# Substitutions in a nanobody designed against tetracycline repressor protein class A

The target was tetracycline repressor protein class A from Actinomycetes.

Target sequence: MFTIVGVMSSPSTPHPAEGARAARGRPPRLDQGRTARAALDLLDEAGLDALTMRRLADAVGVQAGALYRHFATKQDLLTVMAERMLEGCSAPPPEGDWSERLTVLAHRMRAALLARRDGARVYAGTHSTGANTLGFAENLVGVLREAGFRDEDAARAVLAVVNFTVGHTLEEQAALQPGDSDAAGAGAAEAGPADPDRLRRAVAAQGFPHLTAALPVLTSTDFAAHFAFGLNLLVQGLRATDRNGPAGASEARP

Starting nanobody, numbered sequentially along the chain: QVQLQESGGGLVQAGGSLRLSCAASRSIDDFYYMNWYRQPPGMQRELVATIYNTGRIQYADSVKGRFTISRDRARNTVYLQMNSLKPEDTGVYYCNAFLVLSRPPSVYLYWGQGTQVTVSS

Predicted complex (target, then binder):
């Protein structure tokens, strides 16, 4: 269900069918769940730039016009795909200390985006208000409010955590898809940041001593360590803010 | 506690093949993903291959077409089939597994002890 767009475009029942005779019924409607799964499979096979409504129609065995009855644009399809990628993220929030609960939820989101090729790009380009997306946001806000954070701080913290998670995962996935280089076969476009040798050369050519010192980390593929470090900065920043609940109480961790 | 045990490393001539195994002490369906990493001598550990809980697989460019990651759910084991080995594939190979628990809420990245692969020219 698309809430901002989905209230305006929720699936309706087919036109009334009067009898049990097959010749009188409508053609079967598309199963949005099956269609979204097929789109995610195509995303994994071909990437976001190659995902088209025509290729999806071929994959699910329908005419492209049938898809456009449900997804007026590729953006509408991507919104449904993003919603489906977050399936499971809205599962009941973990129990325990607020910082551990928040950490688990952020890692759930990162894992969901990583599980699909270009998954972070799909999510970042959409504004789903479906049950998976809003349920996940509700869990995040709830963890912080139950810990006694002020409503404004809880909301801003959720925005910070989600934006960090998406931004980190965008860069992680870009790093795993080498960009264009000066090597043969590259187009005229500038290479993306995924090429560590290009970054190393650019830093050396422009004489940036602080970036030179940071290059071993900036070119590392230890993405889990990068995510954990940044998430911990957010958690510690939140720990330093005022709360109404019990001060500083943390239970033992596993 | 999750334990990961790598095996299958050894000395092999360039052009040869090896199959690495990573046996887990719990169902591998519980992990969001499992990776193979390698650490060449004197270098940083680098990602080689990933298998996600969805079944999606991803490879580093340097090994595409030569290496294959797979899993055996019945044995709780992930494999790395390494063909057409080159001297630059020499290193310690590690598997890891990413587990997120809800009760108690915990995030774990488990590493195996590593298995040495040496490719002679």
């Amino acid at each position: 269900m698309f809430t901002i767009v989905g209230v305006m475009s929720s699936p309706s029942t087919p036109h009334p069918a009067e009898g049990a005779r097959a010749a009188r019924g409508r053609p079967p409607r598309l199963d949005q769940g099956r269609t979204a799964r097929a789109a995610l499979d195509l995303l994994d096979e071909a990437g976001l730039d190659a995902l088209t409504m025509r290729r999806l129609a071929d994959a699910v065995g329908v005419q492209a016009g049938a898809l456009y009855r449900h997804f007026a644009t590729k953006q509408d399809l991507l919104t449904v795909m993003a919603e489906r990628m977050l399936e499971g993220c809205s599962a009941p929030p973990p129990e325990g200390d607020w910082s551990e609960r928040l950490t688990v939820l952020a890692h759930r989101m990162r894992a969901a985006l990583l599980a699909r090729r270009d998954g972070a790009r799909v999510y970042a380009g959409t504004h789903s208000t479906g049950a998976n997306t809003l349920g996940f946001a509700e869990n995040l806000v709830g963890v912080l409010r139950e810990a006694g954070f002020r409503d404004e701080d809880a909301a801003r913290a959720v925005l910070a955590v989600v934006n960090f998670t998406v931004g980190h995962t965008l860069e992680e996935q870009a790093a795993l898809q080498p960009g264009d280089s000066d090597a043969a076969g590259a187009g005229a476009a500038e290479a993306g940041p995924a090429d560590p040798d290009r970054l190393r050369r650019a830093v050396a050519a422009q004489g940036f001593p602080h970036l030179t010192a940071a290059l071993p980390v900036l070119t590392s593929t230890d993405f889990a360590a990068h995510f954990a470090f940044g998430l911990n900065l957010l958690v510690q920043g939140l720990r330093a803010t005022d709360r109404n609940g019990p001060a500083g109480a943390s239970e033992a961790r596993p | 506690q999750v334990q990961l045990q790598e095996s299958g490393g050894g000395l092999v001539q360039a052009g040869g093949s090896l199959r690495l195994s990573c046996a887990a002490s719990r169902s591998i369906d519980d992990f969001y993903y499992m990776n193979w990493y390698r650490q060449p001598p004197g270098m940083q550990r680098e990602l080689v291959a990933t298998i996600y809980n969805t079944g999606r697989i991803q490879y580093a460019d340097s090994v595409k077409g030569r290496f294959t990651i797979s899993r055996d759910r019945a044995r709780n084991t992930v494999y790395l089939q390494m063909n057409s080995l080159k001297p630059e594939d020499t290193g310690v190979y590690y598997c890891n597994a990413f587990l997120v628990l809800s009760r108690p809420p915990s995030v774990y990245l488990y590493w195996g002890q590593g298995t040495q692969v040496t490719v002679s020219s």

All structures and outcomes were computed rather than measured, so every verdict on binding is a prediction from the score of a modelled interface.

## The CDR loops and the helical face

The first step was Y32N + V100I. Tyr32 in CDR1 had rested on target Ala111, while Val100 in CDR3 had only grazed target Arg108. The variant was far superior by the score and became the working design. Asn32 kept the Ala111 contact, and Ile100 lay against both His107 and Arg108. Elsewhere, binder Gln44 gained a hydrogen bond to target Thr219, and binder Arg56 one to the Leu114 backbone. The longer isoleucine plausibly filled spare room, although neither substitution was tested alone.

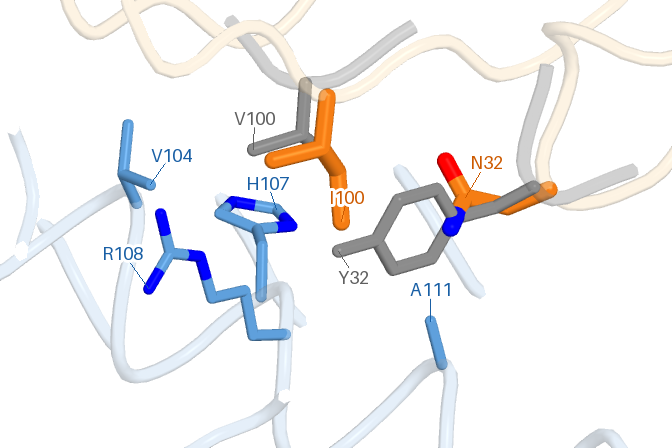
Y32N + V100I beside target Val104, His107, Arg108 and Ala111, with old side chains gray, new ones orange and target residues blue. These views use one predicted model apiece and draw its polar contacts as dashes; some don't hold up in repeat predictions, and the text doesn't count them.

Next, Y52H replaced a CDR2 tyrosine lying on target Leu114 and Ala115. By the score, the result was far inferior. His52 retained both contacts and hydrogen-bonded to the Leu114 backbone, but despite further gains elsewhere, framework Tyr37 lost its bond to the backbone of target Thr221. A smaller, more polar ring may have suited this nonpolar patch less well.

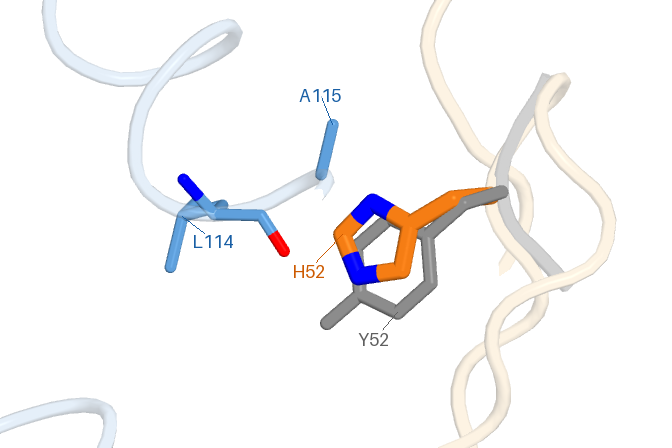
Y52H with target Leu114 and Ala115.

S106T + V107L altered CDR3, where Ser106 had brushed target Val104 and Val107 had sat against Val104 and His107. This pair proved far inferior, and the nanobody could not be placed reliably. Extra bulk may have crowded the helix, but no contacts were available to confirm this.

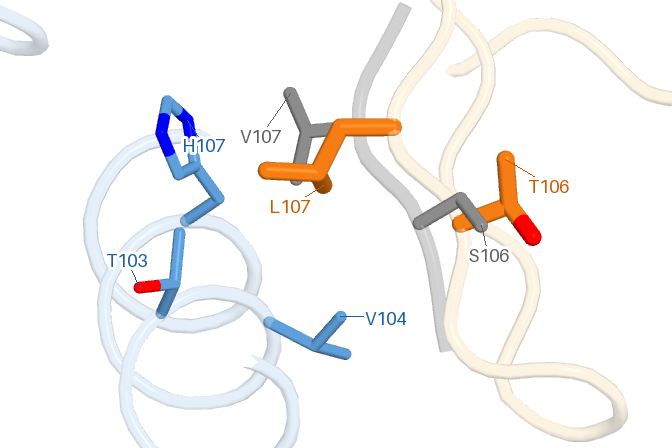
S106T + V107L near target Thr103, Val104 and His107.

Y33T + Q58K changed CDR1 Tyr33, hydrogen-bonded to target Arg110, and CDR2 Gln58, which touched Leu176 and bonded to its backbone. The score was again far inferior, with no dependable binding arrangement. Threonine was probably too short to reach Arg110, though the lysine could also have been responsible.

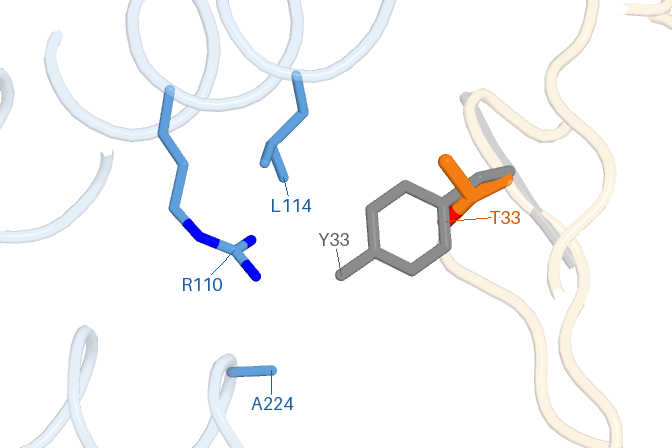
Y33T laid onto the earlier design's pose, with target Arg110, Leu114 and Ala224.

## Around target Glu95 and Leu114–Arg117

P105A replaced a CDR3 proline that had contacted target Glu95, Gly96 and Glu100. Superior by the score, it was carried forward. Ala105 formed a backbone-to-backbone hydrogen bond with Glu95 and nestled against Glu100, Arg101 and Val104. Binder Ser102 and Arg103 also engaged Glu95, and framework Asp61 reached target Pro178. Removing the proline ring freed a backbone NH and probably let the loop settle against the target.

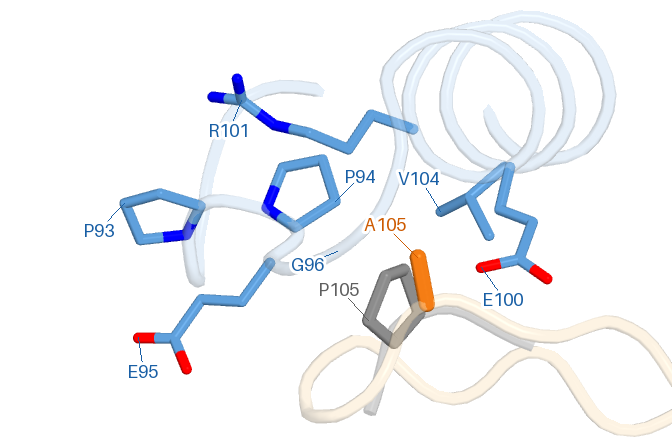
P105A among target Pro94, Glu95, Gly96, Glu100, Arg101 and Val104.

Y52V returned to the tyrosine covering target Leu114 and Ala115, and gave a far inferior score. Valine still touched both, but the nanobody shifted, and binder Tyr37, Gln44 and Arg56 lost their hydrogen bonds to Thr221, Thr219 and Leu114, respectively. Together with the histidine result, this suggested that a large, mostly nonpolar ring helped to seat the binder.

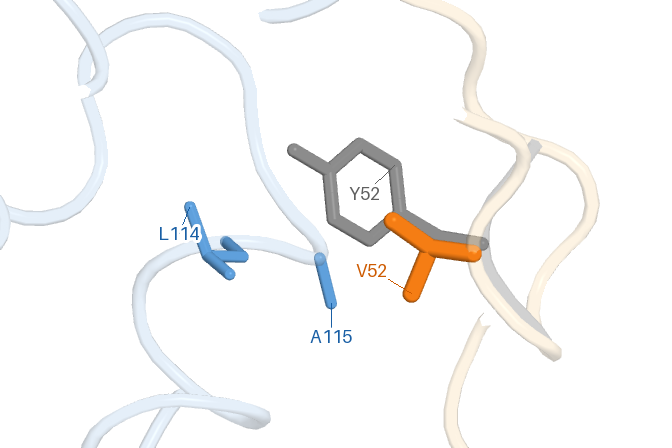
Y52V with target Leu114 and Ala115.

In R56Y + L101T, the outgoing CDR2 Arg56 had bonded to the target's Leu114 backbone and leaned on Arg116 and Arg117, while CDR3 Leu101 had skimmed Val104. The combination was superior and became the working design. Tyr56 spanned Asp44, Ala115, Arg116 and Arg117, and binder Thr54 gained contact with Arg116. Thr101 remained marginal. A neutral ring beside two arginines plausibly relieved charge repulsion, although the threonine's share was not isolated.

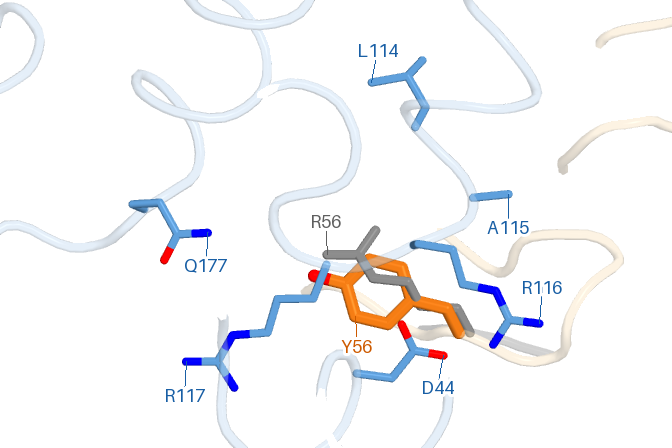
R56Y with target Asp44, Leu114, Ala115, Arg116 and Arg117.

## The Val104–Arg110 helix and its flanks

Y33E + V107L exchanged the tyrosine bonded to target Arg110 and the valine resting on His107. The variant was far inferior by the score, and no credible complex emerged. Glutamate might have paired with arginine, but its charge did not ensure a fit. Both substitutions were at positions changed in earlier unsuccessful pairs, so either could have been at fault.

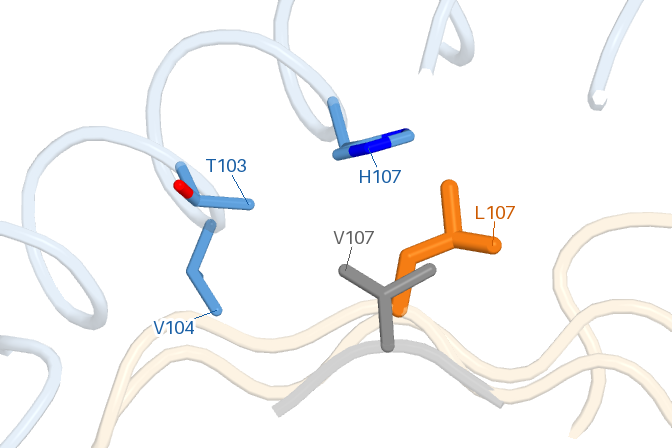
V107L laid onto the earlier design's pose, beside target Thr103, Val104 and His107.

I100V + T101L restored two starting residues. Ile100 had been touching target Val104, His107 and Arg108, and Thr101 had just reached Val104. The reversion scored as inferior. Val100 kept only Val104, Leu101 remained peripheral, and the binder lost its Tyr37 bond to Thr221 and its Asp61 contact with Pro178. This was consistent with isoleucine covering the helix better, without excluding an effect at position 101.

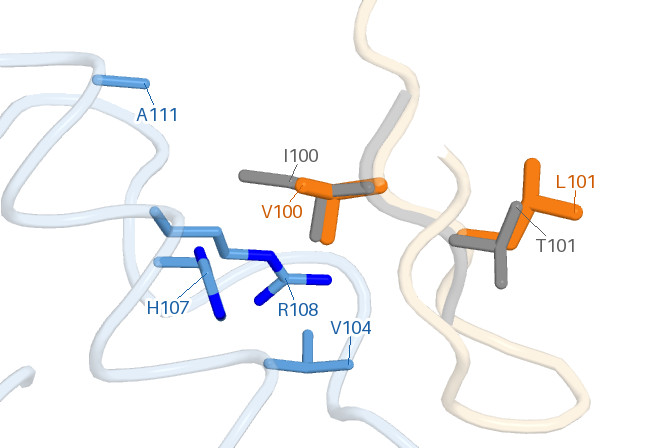
I100V + T101L near target Val104, His107, Arg108 and Ala111.

Y56N + A105R replaced Tyr56, spread over target Asp44 and Ala115–Arg117, and Ala105, which was tucked against Pro94, Glu100 and Val104 and bonded to Glu95. A far inferior score followed, and the binder's position was uncertain. Asparagine offered less surface, and arginine may have been too large for the alanine's niche.

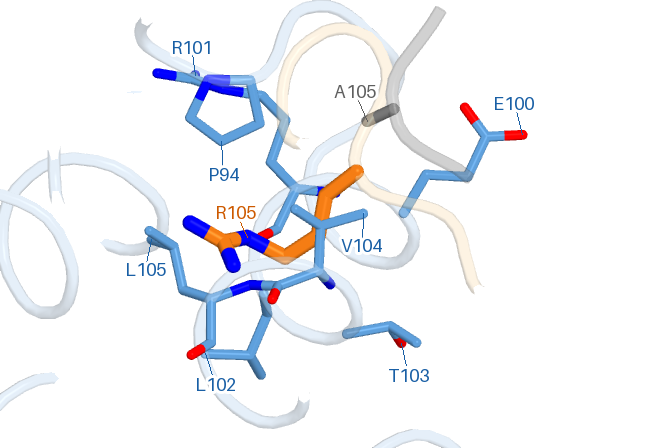
A105R laid onto the earlier design's pose, among target Pro94, Glu100, Arg101 and Val104.

## The CDR2 patch and the CDR3 tip

Y52F + Y56Q changed both CDR2 tyrosines, which together had covered target Asp44 and Leu114–Arg117. The outcome was far inferior by the score. Phe52 preserved its contacts, but Gln56 held only Asp44 and Ala115. Binder Thr54 lost Arg116, and Tyr37 lost its bond to Thr221. Withdrawal from the two arginines seemed the likelier cause.

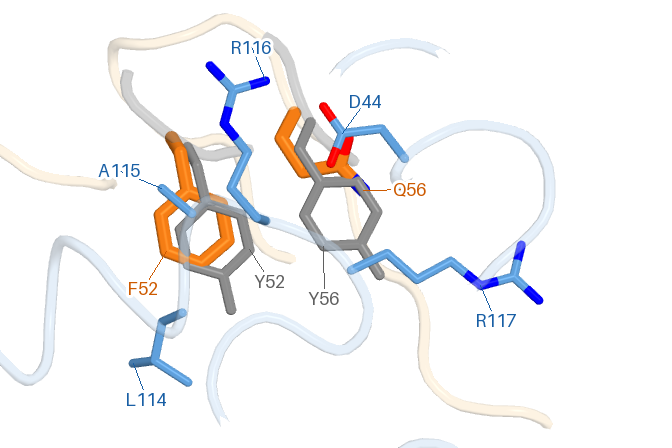
Y52F + Y56Q with target Asp44, Leu114, Ala115, Arg116 and Arg117.

Y52F + S106R again altered the tyrosine on target Leu114 and Ala115, now with the serine at the edge of Val104. The score was essentially unchanged, and the working design stayed. Phe52 kept both contacts, Arg106 formed a salt bridge with target Glu100, and binder Asp61 lost Pro178. Unless the salt bridge masked a cost, the hydroxyl at position 52 was dispensable, which pointed to Gln56 as the previous step's liability.

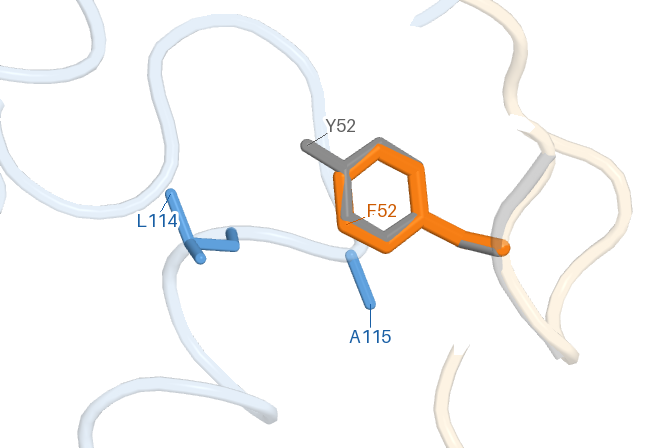
Y52F with target Leu114 and Ala115.

Y33H + S102A concerned two hydrogen-bonding residues: Tyr33 had engaged target Arg110, and Ser102 had engaged Arg108 and the backbones of Pro92 and Glu95. The pair was far inferior, leaving no trustworthy model of the complex. Each substitution removed a hydroxyl, and either loss might have mattered.

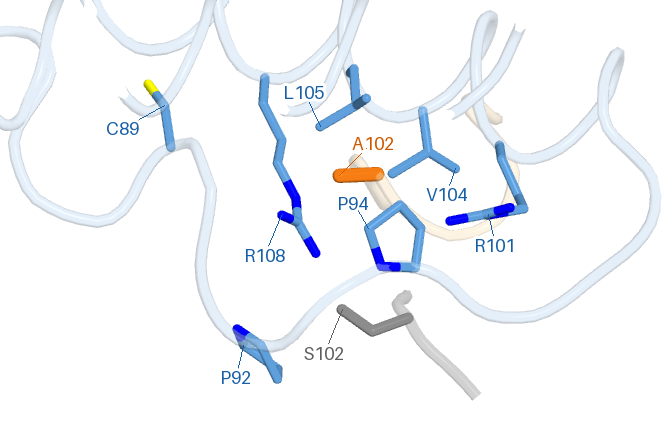
S102A laid onto the earlier design's pose, with target Pro92, Pro94 and Arg108.

Y56R + S102D replaced the tyrosine over target Asp44 and Ala115–Arg117 and the serine linking Pro92, Glu95 and Arg108. By the score, this variant was inferior. Arg56 recovered the Leu114 bond but gave up Asp44 and Ala115, and binder Thr54 lost Arg116. Asp102 kept the Glu95 bond, touched Pro94 and formed a salt bridge with Arg108, but lost Pro92. The new ion pair apparently did not offset these losses.

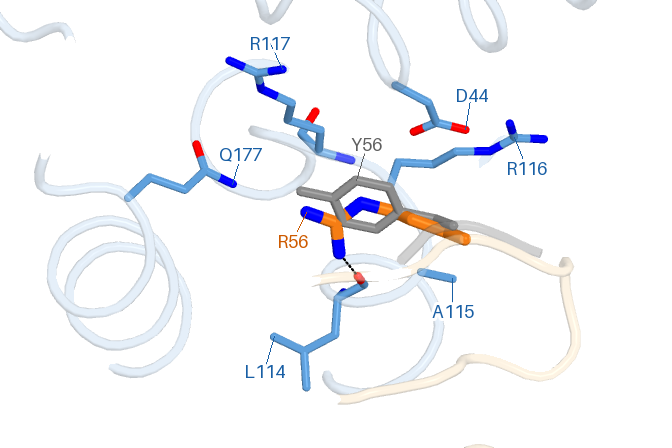
Y56R with target Asp44, Leu114, Ala115, Arg116 and Arg117.

## Target Leu176 and the His107–Ala111 stretch

Q58Y + S106I changed the glutamine against target Leu176 and the serine glancing off Val104. The score judged it far inferior. Both new residues made the same contacts as the old, although binder Tyr37 lost its bond to Thr221. The local contacts did not explain so large a drop.

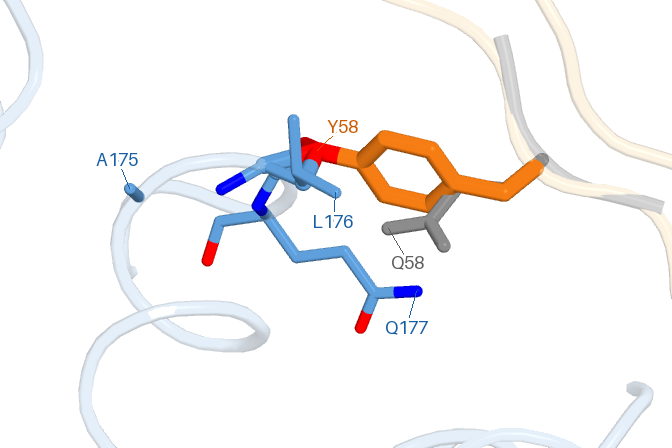
Q58Y beside target Ala175, Leu176 and Gln177.

N32D + F98Y altered Asn32, by then in slight contact with target Ala111, and CDR3 Phe98, which lay on His107. The result was level with the working design and was not adopted. Asp32 stayed marginal, while Tyr98 hydrogen-bonded to His107 and Arg110. These bonds may merely have repaid the cost of taking a hydroxyl out of water.

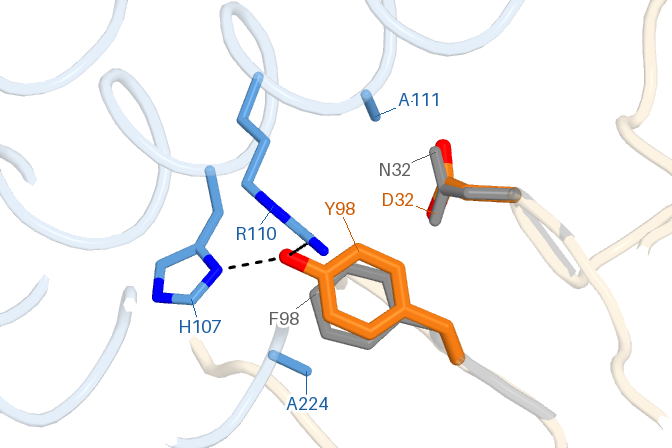
N32D + F98Y with target His107, Arg110, Ala111 and Ala224.

## The interface as a whole

The best design carried Y32N + R56Y + V100I + L101T + P105A. It was far superior to the start by the score, and its interface was predicted with confidence.

Its sequence: QVQLQESGGGLVQAGGSLRLSCAASRSIDDFNYMNWYRQPPGMQRELVATIYNTGYIQYADSVKGRFTISRDRARNTVYLQMNSLKPEDTGVYYCNAFLITSRPASVYLYWGQGTQVTVSS

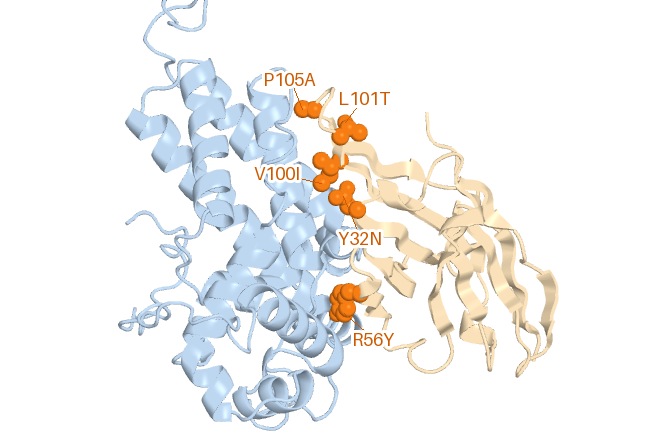
The final complex, with the target pale blue, the binder pale orange and side chains that differ from the start as orange spheres.

In CDR2, the predictions favored a large aromatic ring at position 52 over target Leu114 and Ala115, and tyrosine at 56 across Asp44, Arg116 and Arg117. In CDR3, they favored isoleucine at 100 against Val104, His107 and Arg108, and a small residue with a free backbone NH at 105 beside Glu95. On evidence from paired substitutions only, they also favored keeping Tyr33 for Arg110, Ser102 for Pro92 and Arg108, Gln58 against Leu176 and the compact Val107 against His107.

The framework contributed too: Gln44 and Leu47 held the target's Pro216–Phe223 stretch, and every step that lost the bond from Tyr37 to Thr221 was inferior. The predictions argued against histidine or valine at 52 and, less directly, against arginine or an amide at 56 and added bulk at 105 or 107. A new salt bridge or hydrogen bond did not ensure stronger predicted binding, particularly when existing contacts were lost.